The target is a 2Fe-2S iron-sulfur cluster-binding protein from Burkholderiales, or possibly one domain of it.

Target sequence: MALPTRMTTFRIQIDGDAADIEADSETSLFAAMARAGVAWPVSCRNGTCRTCIARLRQGQVRYDIPWPGLSADEKEEGYCLPCVARPMADLVIARA

The starting design is a helical minibinder of 89 residues: SLLRRLLERFRELLEEIARDNPGLSPAAIHRRDPRFKLMDEVMAVMMELIEREGELEVLLEMARIFRENGFEDFARNMEEMYEYLRRRR

Co-folded model of the target and the binder:
Amino acid sequence: MALPTRMTTFRIQIDGDAADIEADSETSLFAAMARAGVAWPVSCRNGTCRTCIARLRQGQVRYDIPWPGLSADEKEEGYCLPCVARPMADLVIARA
Amino acid sequence: SLLRRLLERFRELLEEIARDNPGLSPAAIHRRDPRFKLMDEVMAVMMELIEREGELEVLLEMARIFRENGFEDFARNMEEMYEYLRRRR
Repeated sequence: MALPTRMTTFRIQIDGDAADIEADSETSLFAAMARAGVAWPVSCRNGTCRTCIARLRQGQVRYDIPWPGLSADEKEEGYCLPCVARPMADLVIARA
Repeated sequence: SLLRRLLERFRELLEEIARDNPGLSPAAIHRRDPRFKLMDEVMAVMMELIEREGELEVLLEMARIFRENGFEDFARNMEEMYEYLRRRR
């Protein structure tokens, strides 16, 4: 059956929040949070400001832009920008 | 202009942050210095104005300010964004 099935969905957990958030690999974390009714700090459209900044405790994200407003050490420590980040695995994130 | 005043505020803020946090990585500064978050807020407003007013070259000025204060990764990020936006018209 060639019915359009949803892409692989990932579960997104926020420390201290029981919200059930799901997103496929093409949905930004911010968009997924918004659909689940979770408020997150607003950010710019381009990934340059850092208003939405969060920290990944588990999982990985990817970006379609080459310039997320993070330093190399911030990326290594798990900082991410939910407005432009897309999940590559189930995630656990903390408010930064 | 407002954008020019914000750019000057951005410069002053980065200079203060760099002076007061010698030898610290951006991640360490983020955890310790609340002015880093203020810088993010200034940048958010600047980005809205840059897009609205078509002032893409201000991104390169921001990159220069980042580099002058030792934030090489951020400077490169701004330059890449400038090139991306310039090409998209």

The site is mostly loop. One stretch of the target runs through N46, T48, C49, R50 and I53, and another from P66 to S71. The second leads into a helix carrying the acidic D73, E74 and E77, with Y79 and the strand residue R55 nearby. The binder faces this surface with helices 2, 3 and 5. Both chains have an aspartate at position 73, so keep the two apart as you read.

All structures and effects on binding here are computed, and none comes from an experiment. Each variant mutates the binder and is compared with the incumbent, the best design so far.

## Variant 1: P26S, A27E, F74Y

The binder is changed by P26S, A27E and F74Y, and what follows is a predicted impairment of binding. In the starting design, P26 and A27 of helix 2 lie against the target's acidic helix, while F74 of helix 5 covers target G69, L70 and S71. The variant cannot be placed reliably, so its contacts are unknown. A glutamate beside target E74 and E77 could be repelled, but no mutation is isolated. The starting design stays.

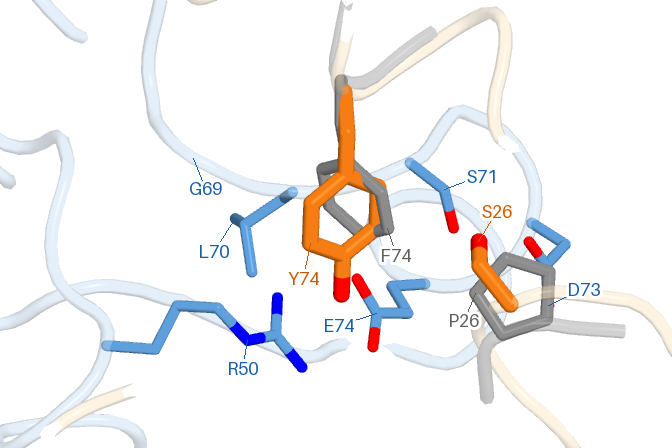
F74Y and P26S, laid onto the starting pose near target G69, L70, S71 and E74, with old side chains gray, new ones orange and target residues blue. Throughout, dashed lines are the polar contacts of just the one model drawn; the description keeps to bonds found in a majority of the models.

## Variant 2: P26V

The P26V variant is weighed against the incumbent, and its predicted binding is better. Valine touches the same target residues as proline, S71 and E74, while binder F74 loses contact with S71. These contacts do not explain the gain, though a branched side chain may fit more snugly. P26V is carried forward.

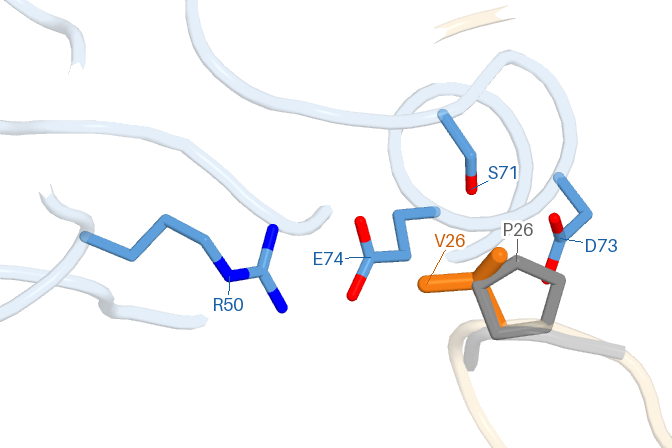
P26V with target S71, D73 and E74.

## Variant 3: M43H

As a result of M43H, predicted affinity is essentially neither gained nor lost. The methionine in helix 3 only grazes target T48, whereas histidine rests against it, and binder F74 regains S71. The added contact apparently counts for little here, and the mutation is not kept.

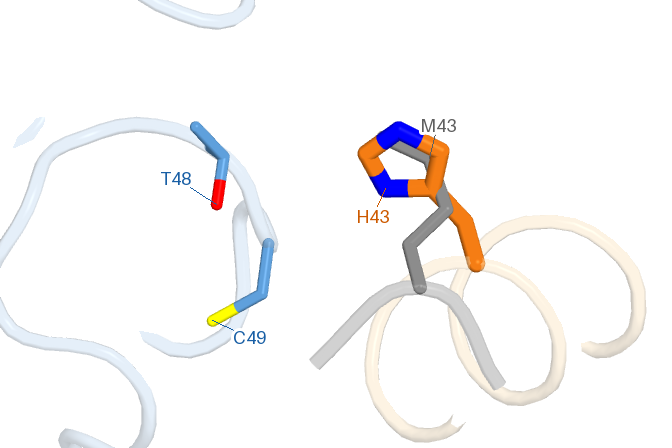
M43H with target T48 and C49.

## Variant 4: H30R

The modelled interaction of the H30R variant keeps about the strength of the incumbent's. Histidine in helix 2 touches target I53. Arginine retains that contact, reaches Y79 and forms a salt bridge with E74, but it also approaches the target's positive R50. Attraction and repulsion may roughly cancel. The incumbent stays.

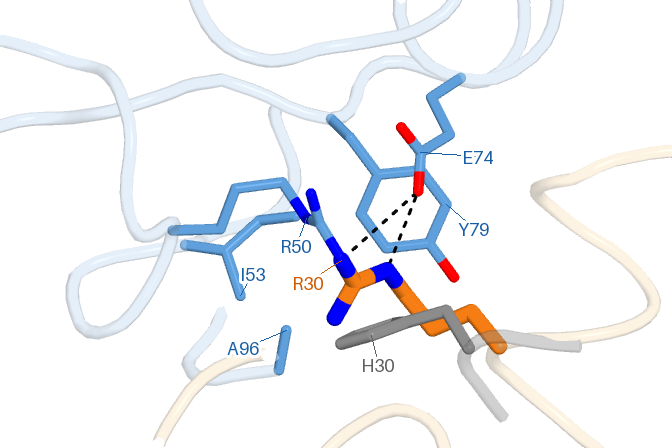
H30R among target R50, I53, E74 and Y79.

## Variant 5: S25G

S25G is predicted to leave an about equally good binder. Serine, in the loop before helix 2, hydrogen-bonds to target D73, which glycine hardly reaches. Such a bond may be worth little when water can replace it. S25 is retained.

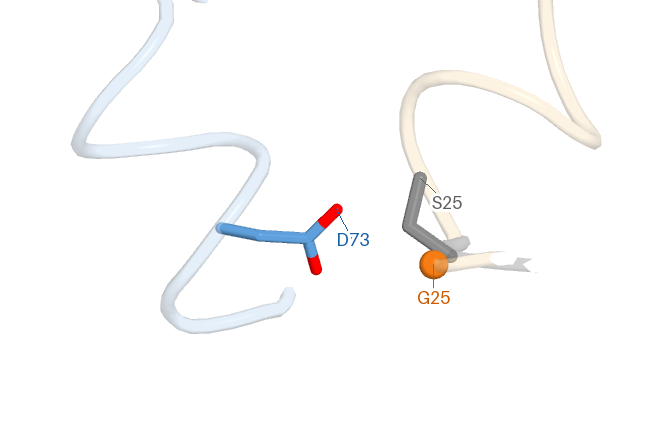
S25G beside target D73.

## Variant 6: E80K

The binder receives E80K, and the expected consequence is impaired binding. The glutamate in helix 5 only skims target P66 and W67, yet with lysine the complex becomes too uncertain to interpret. So light a contact does not explain the loss, and the charge reversal may act within the binder. E80 stays.

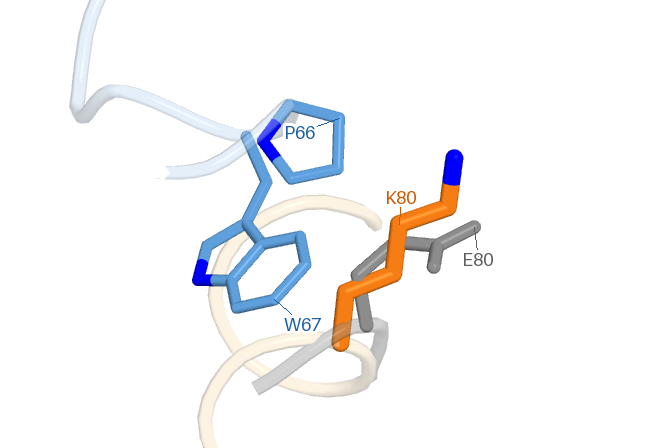
E80K near target P66 and W67.

## Variant 7: V26D, A44S, D73K

Set against the incumbent, the variant with V26D, A44S and D73K is judged far worse in predicted binding. Beforehand, V26 touches target S71 and E74, A44 touches C49, and the binder's D73 meets S71 and hydrogen-bonds to the backbone of A72. No dependable pose remains. An aspartate beside target E74 is a plausible liability, but any of the three mutations could contribute. All are dropped.

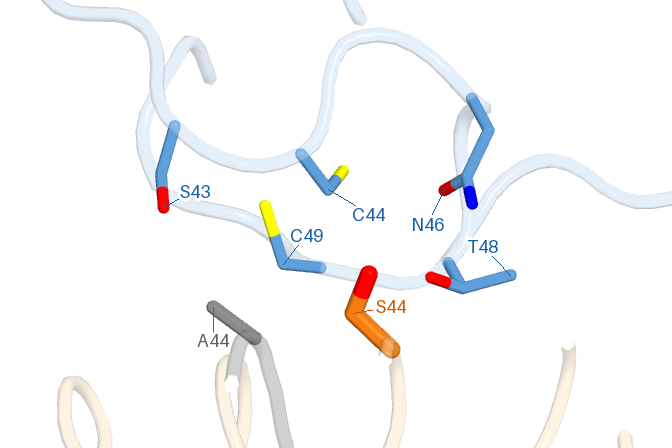
A44S with target N46, T48 and C49.

## Variant 8: R31E, M43H, M81F

As a result of R31E, M43H and M81F, a great deal of predicted affinity is gained. Binder R31 pairs with target E77 but sits close to the like-charged R55. Glutamate turns that repulsion into a salt bridge with R55 and hydrogen-bonds to Y79. H43 settles against target C49. F81 keeps methionine's contacts with T48 and W67 and adds N46, its flat ring plausibly suiting the tryptophan. Nearby, binder H30 trades its contact with I53 for a hydrogen bond to E74.

M43H was neutral alone, which points toward the other two mutations, but the credit cannot be divided. All three enter the incumbent.

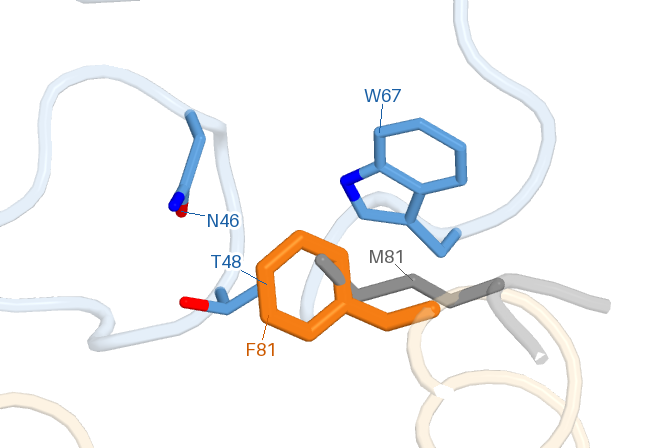
M81F with target N46, T48 and W67.

## Variant 9: A27M

The interaction made by the A27M variant is predicted to lose strength against the incumbent. Methionine keeps alanine's contacts with target D73, E74 and E77 and adds Y79. Its neighbors, however, give up theirs: S25 and the V26 backbone let go of target D73, and H30 loses its hydrogen bond to E74. The larger side chain seems to wedge the helices apart, and A27 stays.

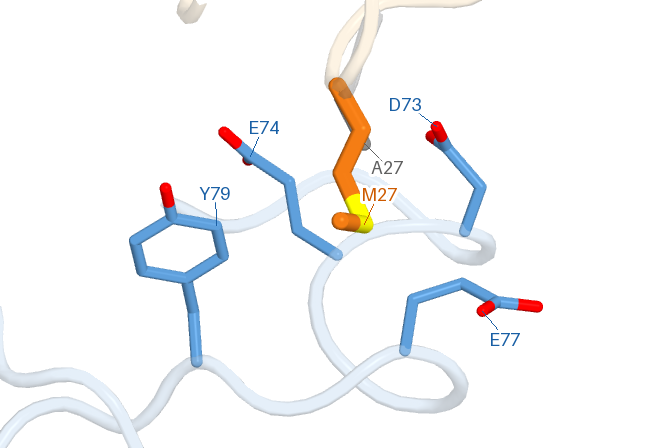
A27M against target D73, E74, E77 and Y79.

## Variant 10: D73E, N77Y, F81L

Together, D73E, N77Y and F81L leave a weaker binder in the model. E73 and L81 reach the same target residues as their predecessors. Binder N77 hydrogen-bonds to the backbone of both P68 and L70, whereas tyrosine keeps only the L70 bond and leans on P68 and G69. Binder M47 also loses target T48, and F74 loses R50, although H43 and M78 gain T48. An amide may suit this exposed backbone better than a ring, but that mutation is not isolated. None is kept.

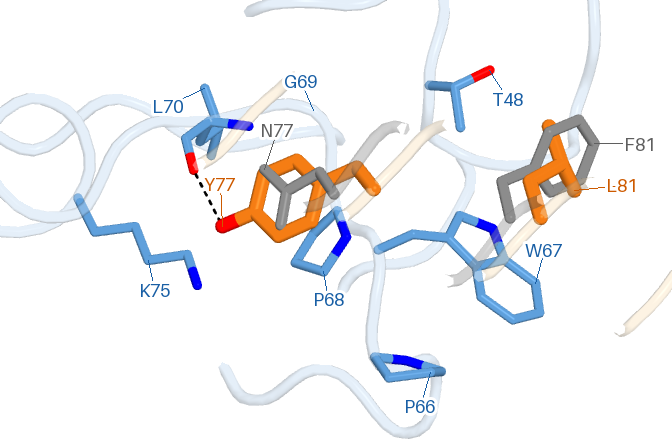
N77Y and F81L with target T48, W67, P68, G69 and L70.

## Variant 11: H30R

The incumbent is changed by H30R, and what follows is a large predicted enhancement of binding. Arginine replaces histidine's hydrogen bond to target E74 with a salt bridge, keeps Y79 and recovers I53, while still lying near R50.

These are the contacts it made in variant 4, but the binder has since acquired E31, H43 and F81. Perhaps an acidic neighbor at 31 accommodates R30 better than a second arginine did. A mutation's value can depend on its background. H30R is carried forward.

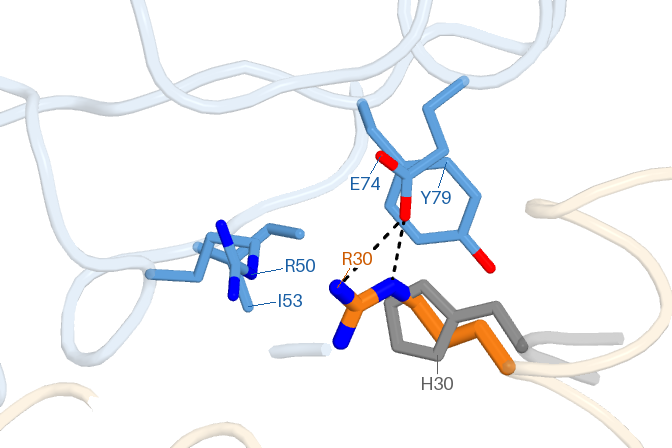
H30R with target R50, I53, E74 and Y79.

## Variant 12: R30F

The R30F variant is compared with the incumbent, and its computed binding is far worse. No trustworthy pose emerges. Phenylalanine might suit target I53 and Y79, but it cannot supply the salt bridge to E74, and its rigid ring may fit poorly. R30 stays.

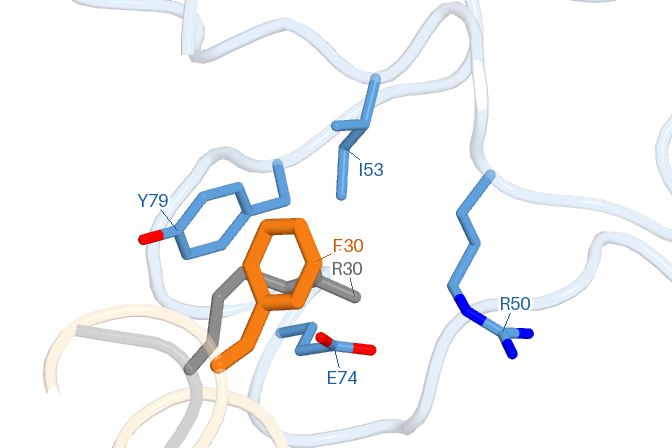
R30F laid onto the incumbent's pose, among target R50, I53, E74 and Y79.

## Variant 13: D73N

As a result of D73N in the binder, predicted affinity is lost. Asparagine preserves both the contact with target S71 and the hydrogen bond to the A72 backbone, so the contacts offer no explanation. The aspartate's charge may matter, and it is retained.

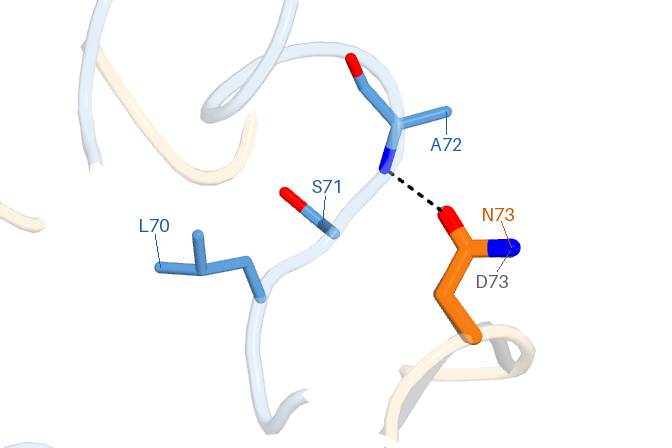
Binder D73N with target L70, S71 and A72.

## Variant 14: M47D, F66Q, F81T

The predicted interaction of the variant with M47D, F66Q and F81T loses much strength against the incumbent, and its pose is unresolved. M47 and F81 both cover target T48, with F81 also meeting N46 and W67. F66, in helix 4, only brushes R50. Making three hydrophobic residues polar could damage the interface, the binder's core or both. The incumbent stands.

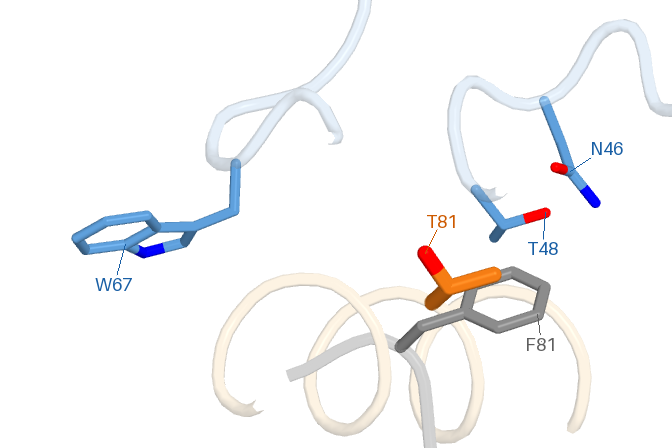
F81T with target N46, T48 and W67.

## Variant 15: M47S

M47S leaves what is expected to be a weaker binder. Methionine lies against target T48, while the short serine scarcely reaches T48 or C49. This single mutation suggests that nonpolar bulk is useful here, so M47 stays.

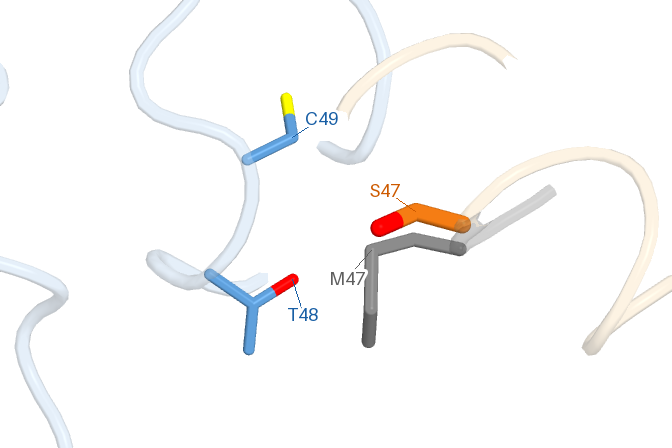
M47S beside target T48 and C49.

## Variant 16: S25G, R30H, E31R

The binder is changed by S25G, R30H and E31R, and predicted binding is severely impaired. G25 all but loses target D73. H30 offers E74 only a hydrogen bond and gives up I53. R31 pairs with E77, surrendering the links to R55 and Y79, and binder A44 loses C49. S25G was neutral earlier, and the loss fits variant 11 in reverse, though the share due to E31R is unknown. None is kept.

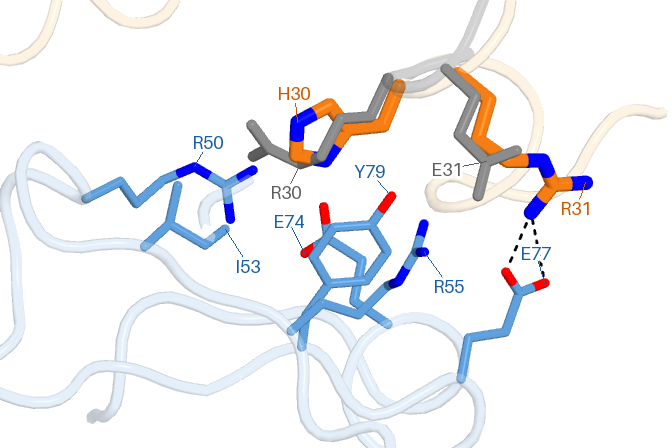
R30H and E31R with target I53, R55, E74, E77 and Y79.

## Variant 17: R30W

Against the incumbent, the R30W variant is judged far worse in modelled binding, and it finds no reliable placement. Like phenylalanine, tryptophan removes the charge that pairs with target E74 and puts a rigid ring where a flexible chain reached I53 and Y79. R30 is retained.

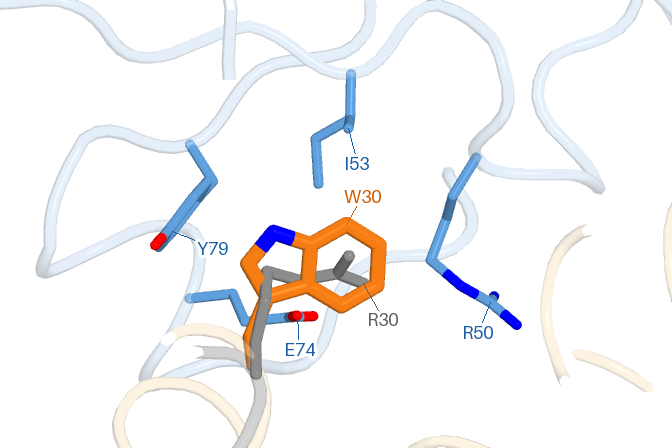
R30W laid onto the incumbent's pose, among target R50, I53, E74 and Y79.

## What this target wants

The best design is variant 11, carrying P26V, H30R, R31E, M43H and M81F. It is predicted to bind far better than the starting design, with a confidently modelled interface.

Final sequence: SLLRRLLERFRELLEEIARDNPGLSVAAIRERDPRFKLMDEVHAVMMELIEREGELEVLLEMARIFRENGFEDFARNMEEFYEYLRRRR

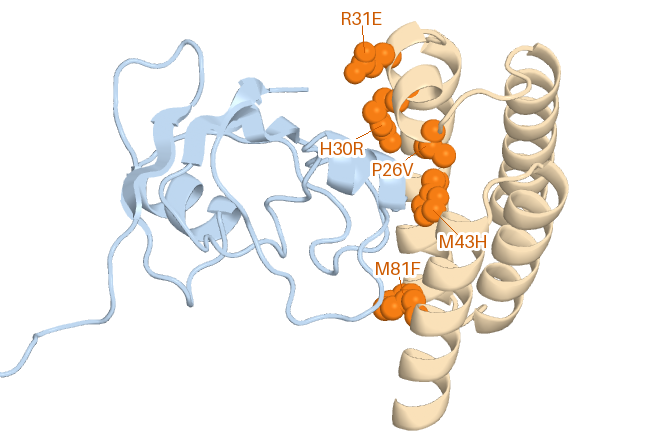
The final complex, with the target pale blue, the binder pale orange and side chains that differ from the start as orange spheres.

On binder helix 2, the predictions favor valine at 26 and a small residue at 27, close against the target's acidic helix. They favor arginine at 30 alongside glutamate at 31, pairing with target E74 and R55 respectively. The side chain at 25 appears dispensable.

On helix 3, they favor a long nonpolar residue at 47 over target T48. H43 and A44 meet C49, and D40 pairs with R50, though none of these three is shown to be essential.

On helix 5, the favored design sets F74 against target R50 and G69 to S71, bonds N77 to the loop backbone, and places F81 and Y84 against W67. Support for these comes from contacts and combined mutations, whereas single mutations support keeping the binder's acidic D73 and E80.

The predictions argue against extra bulk at 27, large aromatic rings at 30, a short polar residue at 47, asparagine at 73 and lysine at 80. More tentatively, they discourage acidic residues at 26 and 27, which face the target's own carboxylates.